Mutations in a minibinder against a Parcubacteria NYN domain protein

The target was an NYN domain-containing protein from the Parcubacteria group, possibly one domain of a longer chain. Its site combined helices, strands and loops, with hydrophobic and charged side chains.

Target sequence: MPIDFRKLRILLERYCNLQFINYHIAIPARSDDVFRGTEIFLQKISSSVTLKKKLLKYTPVAGKFMKKADTDVEITLDTVRNIDNLNVVIIVSGDSDFLELKNYVVHDKKKNILFVGYEENMAWELRQCWHLYVNRIKNEVAFQ

Starting binder, 64 residues: MSKLERVLRKNLNSKEIMEILFGKASDVDDVLKWKDGTVKIVKLESGKKAKVKVENGKIYAEEL

Folding the sequences together gives this model.
Amino acid sequence: MPIDFRKLRILLERYCNLQFINYHIAIPARSDDVFRGTEIFLQKISSSVTLKKKLLKYTPVAGKFMKKADTDVEITLDTVRNIDNLNVVIIVSGDSDFLELKNYVVHDKKKNILFVGYEENMAWELRQCWHLYVNRIKNEVAFQ
Amino acid sequence: MSKLERVLRKNLNSKEIMEILFGKASDVDDVLKWKDGTVKIVKLESGKKAKVKVENGKIYAEEL
């Protein structure tokens, strides 16, 4: 289920002052079947977030191209570059690849980090950190 | 409307409220899963204690 980041922002702003919301995405090639749907989605959210785009990489394997869409490095660098001006970092992901980012934010910078994601997709390591399951707020953050 | 939209707090700052709401040690401690009428004393990392109550779909949190 896609998250309406406008609604999520409104909900979370009851507890902290959100400076910005960056949405990181790998953009498919125009020839990719998902290109048109991706553009429609990005237009829908563009007034609510700052888009951080990169090109989707296609790797040839066995006579076809495999897609690589991972933006974890870009999300991590964005956090590191901005952390001195923040008191809390909110990462909308349950991916354990962010555990080292948590260690940096909490232990090195003495700031707080909150992981937001679906309960079924939240890595066990992140369940030991501050977290919010989308399952608990589904009706409040879903698109109509 | 989620319980997060109806949180009432007294003498607790934003960090303390986020700790109560999101800093759970297990899913059993998840205030969002408490049955209506549940009242518990929560100890914050600082040692401060808060009375947390879920009533009529609202969360009340007050420093002791």

All structures and binding changes here were predicted by computation, and none was observed in an experiment. Each variant was compared with the parent sequence, meaning the best design up to that point.

The first variant combined M18A and L32M. Met18, in the binder's first helix, had packed against target Tyr15, Cys16, Val88 and Trp130, while loop residue Leu32 lay against target Arg136. The pair was far inferior by the score, and no reliable pose emerged. Alanine may have left a hydrophobic gap, though the two effects could not be separated.

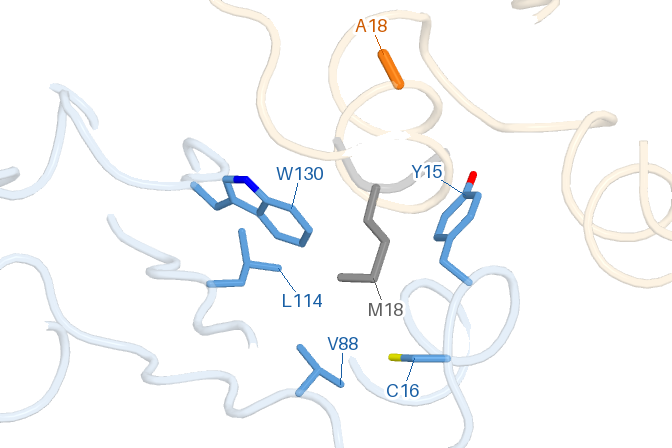
M18A overlaid on the parent pose near target Tyr15, Cys16, Val88 and Trp130, with the old side chain gray, the new one orange and target residues blue. Here and below, any dashes link polar atoms that lie close in one sampled model; only those that persist from model to model count as bonds in the text.

D30E and K33S altered a binder loop where Asp30 formed a salt bridge with target Arg136 and Lys33 packed against that same arginine despite their like charges. Together they were computed to be strongly unfavorable, leaving the pose uncertain. The longer glutamate might have misplaced the bridging charge, or serine might have given up useful packing.

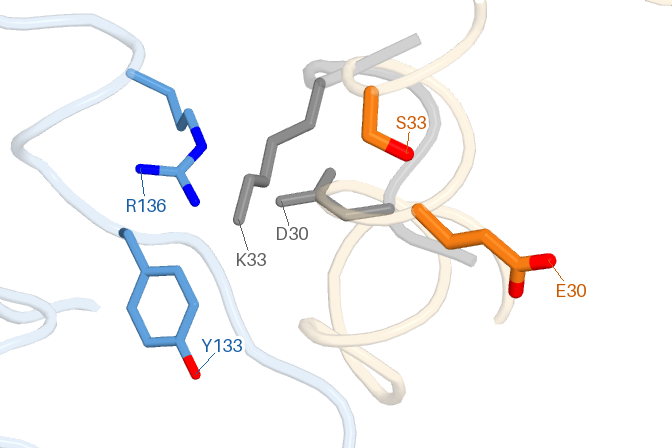
D30E and K33S overlaid on the parent pose, with target Tyr133 and Arg136.

R6E reversed the charge of a binder loop residue that had no lasting target contact. It was expected to hurt binding, and the complex could not be modelled with confidence. The contacts offered no explanation.

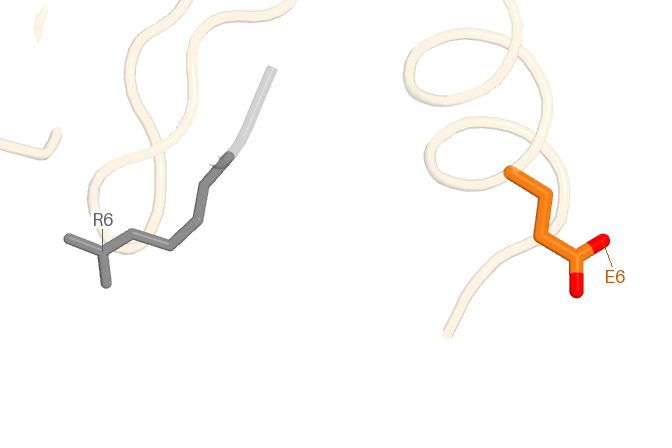
R6E overlaid on the parent pose, with no target residue near enough to draw.

R9L was paired with K33W. Binder strand residue Arg9 had only grazed target Arg14, and Lys33 had rested on target Arg136. This variant was much inferior by the score and had no dependable pose. Both mutations traded a charge for a hydrophobic group, and either could have been responsible.

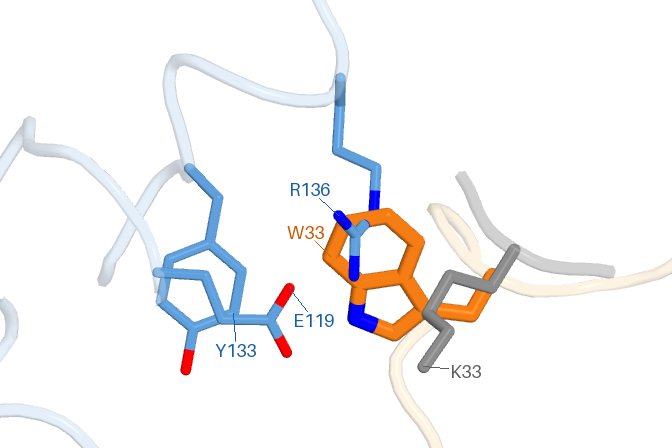
K33W overlaid on the parent pose, with target Glu119, Tyr133 and Arg136.

F22H replaced a phenylalanine in the binder's first helix that packed on target Leu114 and Leu132 and made a backbone-to-backbone hydrogen bond with target His131. The computed effect was highly unfavorable, with no convincing placement of the binder. A smaller, polar ring probably suited the leucines poorly.

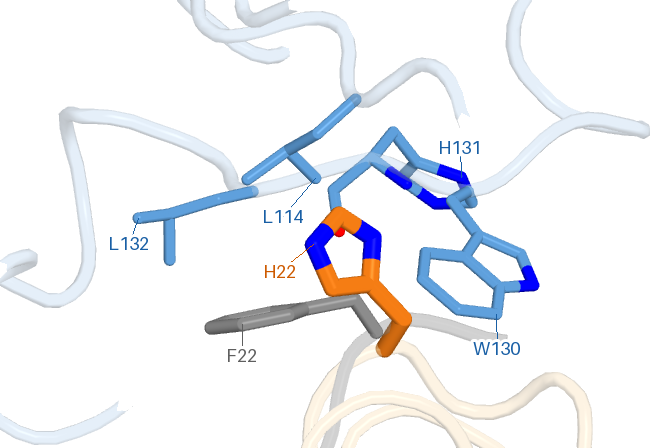
F22H overlaid on the parent pose among target Leu114, Trp130, His131 and Leu132.

M18V changed only the binder methionine lying against target Tyr15, Cys16, Val88 and Trp130. It was expected to hurt considerably, and the pose was unresolved. Valine is hydrophobic but short and branched near the backbone, so it may have lacked the reach or strained the helix.

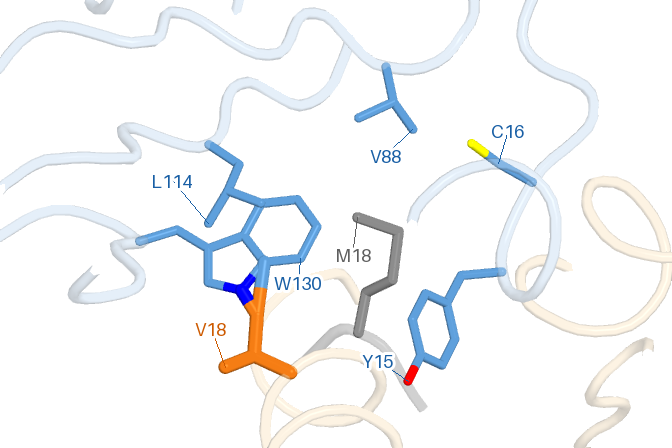
M18V beside target Tyr15, Cys16, Val88, Leu114 and Trp130.

S14N and K24P came together. Binder Ser14, in the first helix, had hydrogen-bonded to the backbone of target Tyr15, while loop residue Lys24 only brushed target Arg127 and His131. The variant was far superior by the score and became the parent sequence. Asn14 kept the hydrogen bond and also packed on Tyr15, and Pro24 settled against target Gln128 and Cys129. Binder Phe22 gained packing on His131, while binder Glu5 stopped packing on target Glu140. Added packing and a stiffer loop plausibly helped, but neither mutation could be credited alone.

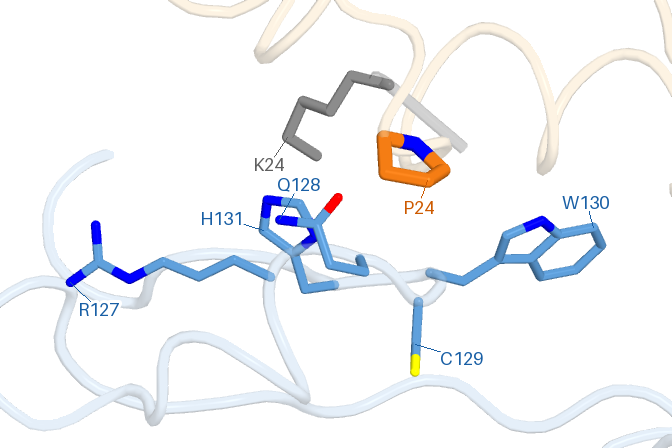
K24P alongside target Arg127, Gln128, Cys129, Trp130 and His131.

R6E was then applied to the new parent sequence, where binder Arg6 still lacked a persistent target contact. Here it was computed to be very unfavorable, again without a trustworthy pose. An effect on the binder's own fold or overall charge was conceivable, but the contacts did not show a cause.

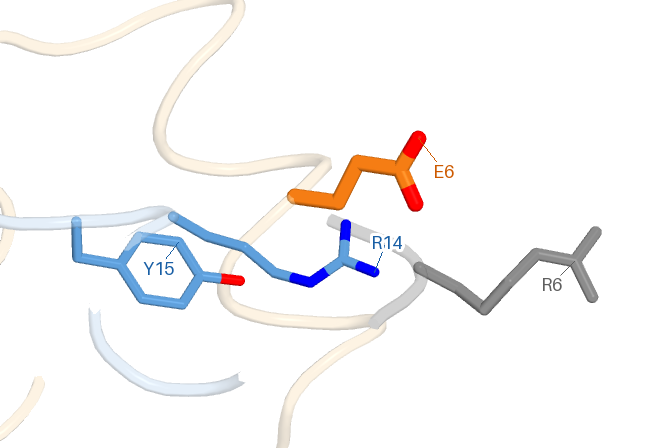
R6E overlaid on the parent pose, with target Arg14 and Tyr15.

L4K changed a binder loop leucine that packed on target Leu11, Tyr15 and Leu132, its backbone hydrogen-bonding to Tyr15. A large loss of binding was expected. Lys4 held no stable contact, and binder Ser2 lost its packing and hydrogen bond with target Glu140. New contacts elsewhere, including binder Lys15 on target Trp130, did not compensate. The hydrophobic patch probably rejected the charge, loosening this end of the binder.

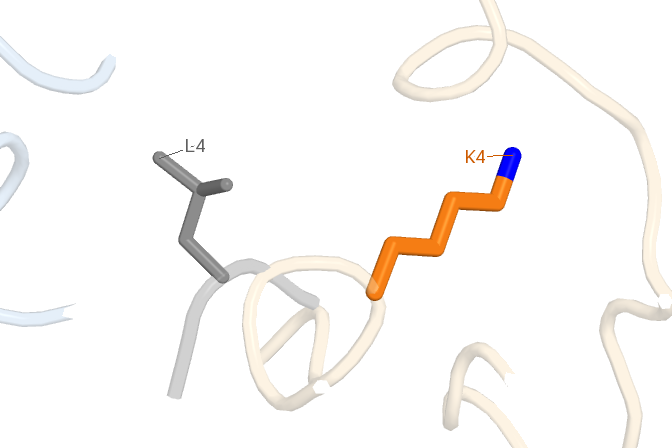
L4K with the parent binder overlaid on the new pose and no target residue near enough to draw.

F22Y added a hydroxyl to the binder ring that now lay against target Leu114, Trp130, His131 and Leu132. By the score it was greatly inferior, and no clear pose was found. As with histidine, a polar group seemed ill-suited to this largely nonpolar spot, and the hydroxyl may also have crowded it.

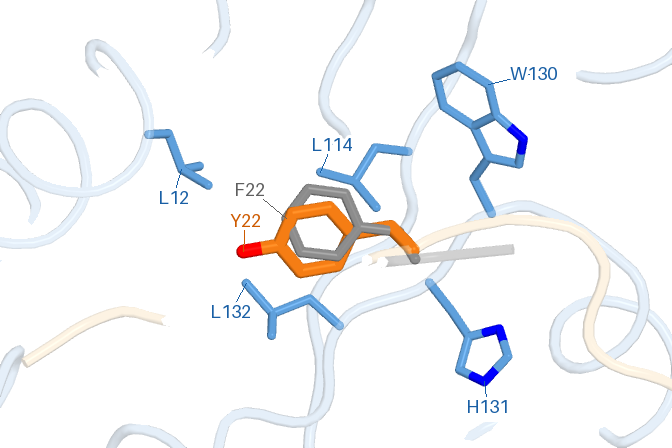
F22Y overlaid on the parent pose among target Leu12, Leu114, Trp130, His131 and Leu132.

N14D swapped an amide for a carboxylate where binder Asn14 packed on target Tyr15 and hydrogen-bonded to its backbone. This was computed to be sharply unfavorable. Asp14 made no sustained contact, and binder Met18 lost target Cys16. Serine and asparagine can donate a hydrogen bond to a backbone carbonyl, whereas charged aspartate cannot, which likely mattered.

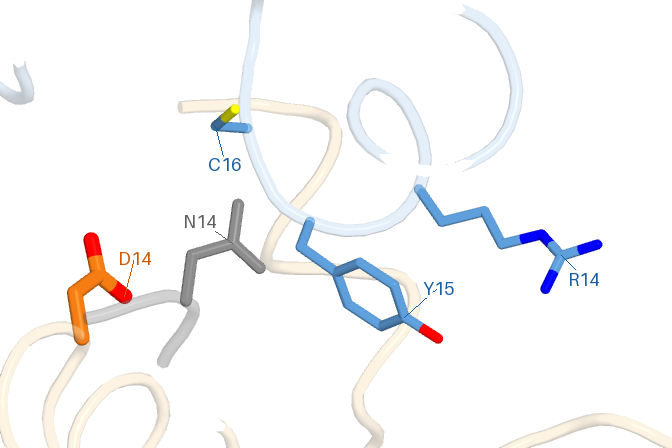
N14D next to target Arg14, Tyr15 and Cys16.

M18L and F22S changed binder Met18, which touched target Tyr15, Cys16 and Trp130, and Phe22, which touched target Leu114, Trp130, His131 and Leu132. The combination was expected to hurt badly and yielded no credible pose. Losing the ring was a plausible cause, so leucine's own effect remained unknown.

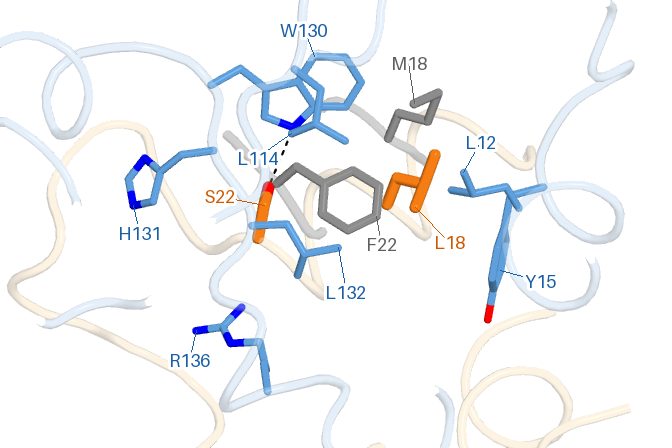
F22S and M18L with target Tyr15, Leu114, Trp130, His131 and Leu132.

N14Q lengthened the binder amide that bonded to and packed on target Tyr15. It was inferior by the score. Gln14 preserved both interactions and binder Asp27 reached target Arg127 and His131, but binder Met18 and Phe22 lost packing on target Cys16 and His131, respectively. The extra methylene may have nudged the helix out of position.

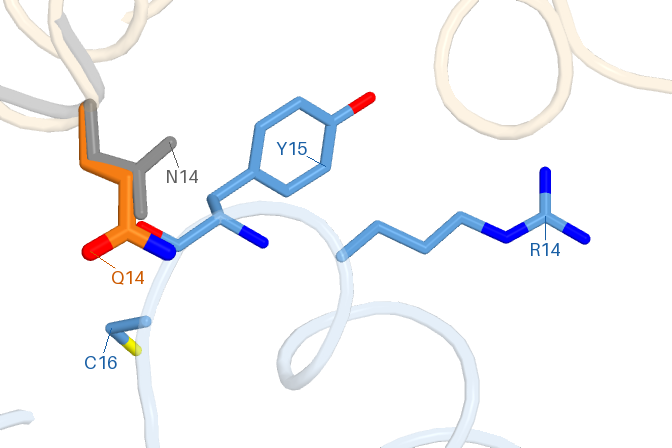
N14Q next to target Arg14, Tyr15 and Cys16.

L4F put an aromatic ring in place of the binder leucine touching target Leu11, Tyr15 and Leu132. Computation rated it markedly unfavorable. Phe4 retained Leu11, Tyr15 and the backbone hydrogen bond but missed Leu132, and binder Met18 lost target Cys16. Taken with L4K, this suggested that shape mattered as well as hydrophobicity.

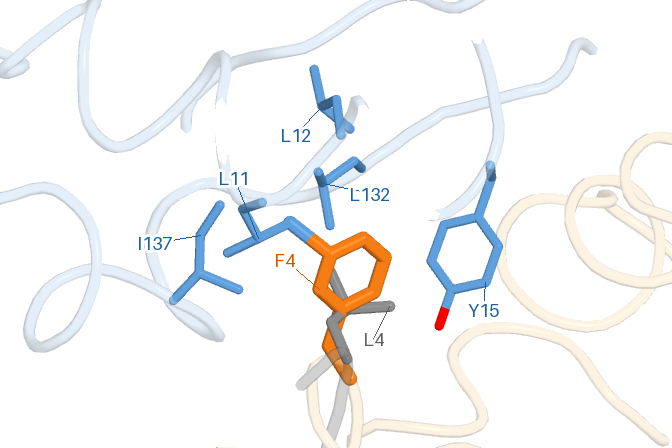
L4F among target Leu11, Leu12, Tyr15, Leu132 and Ile137.

F22L and G23W altered binder Phe22, seated on target Leu114, Trp130, His131 and Leu132, and the following loop glycine, which skimmed Trp130. They were expected to hurt severely, and the binding mode was uncertain. Leucine may have underfilled the ring's space, or tryptophan may have disrupted a turn that needed glycine.

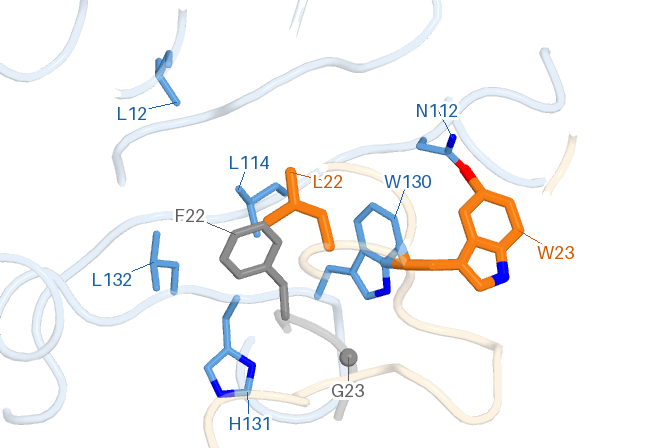
F22L and G23W with target Leu114, Trp130, His131 and Leu132.

K33N neutralized the binder lysine packed against the likewise positive target Arg136. The change was computed to be favorable and was carried forward. Asn33 kept the packing, while binder Asp29 came near the like-charged target Glu119. Relief of repulsion with the packing preserved was the likely benefit. Serine and tryptophan had also removed this charge, but each alongside another mutation, so their own effects were unclear.

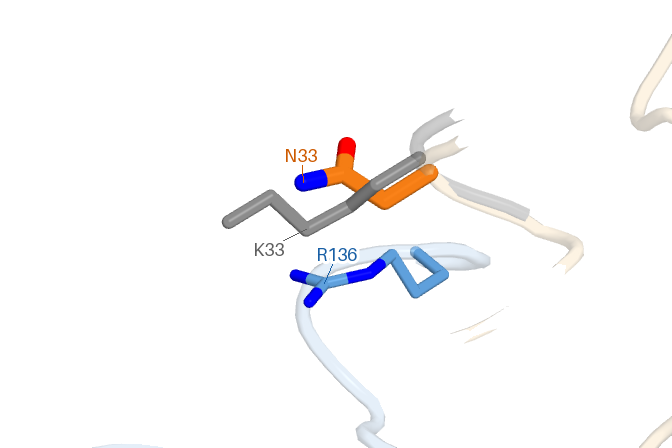
K33N beside target Arg136.

The best design overall carried S14N, K24P and K33N. It was far superior to the start by the score, with a confidently predicted interface.

Final sequence: MSKLERVLRKNLNNKEIMEILFGPASDVDDVLNWKDGTVKIVKLESGKKAKVKVENGKIYAEEL

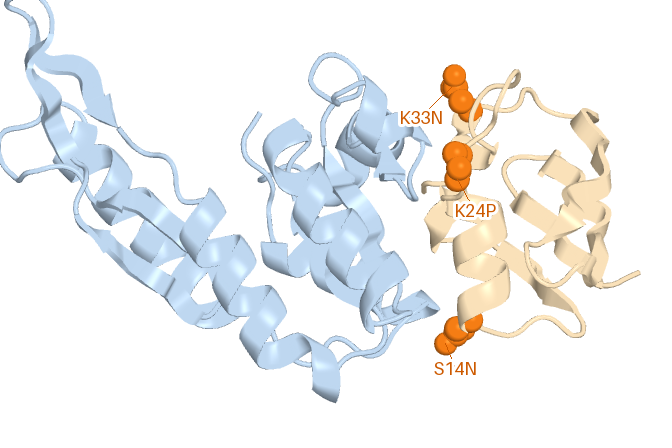
The whole final complex, with the target pale blue, the binder pale orange and the mutated side chains as orange spheres.

For this target, the predictions favored a closely fitted hydrophobic core on the binder: leucine at position 4 against target Leu11 and Tyr15, a long, flexible methionine at 18 against target Tyr15, Cys16 and Trp130, and phenylalanine at 22 against target Leu114, His131 and Leu132. Around it they favored a short, neutral amide at 14 beside Tyr15, together with proline at 24 on target Gln128 and Cys129. Target Arg136 was best met by neutral asparagine at 33, with binder Asp29 and Asp30 forming salt bridges in the final model. The predictions argued against charge or an aromatic ring at binder position 4, a short side chain at 18, polar rings at 22, an acid or longer amide at 14, and glutamate at 6, even though that position made no lasting contact.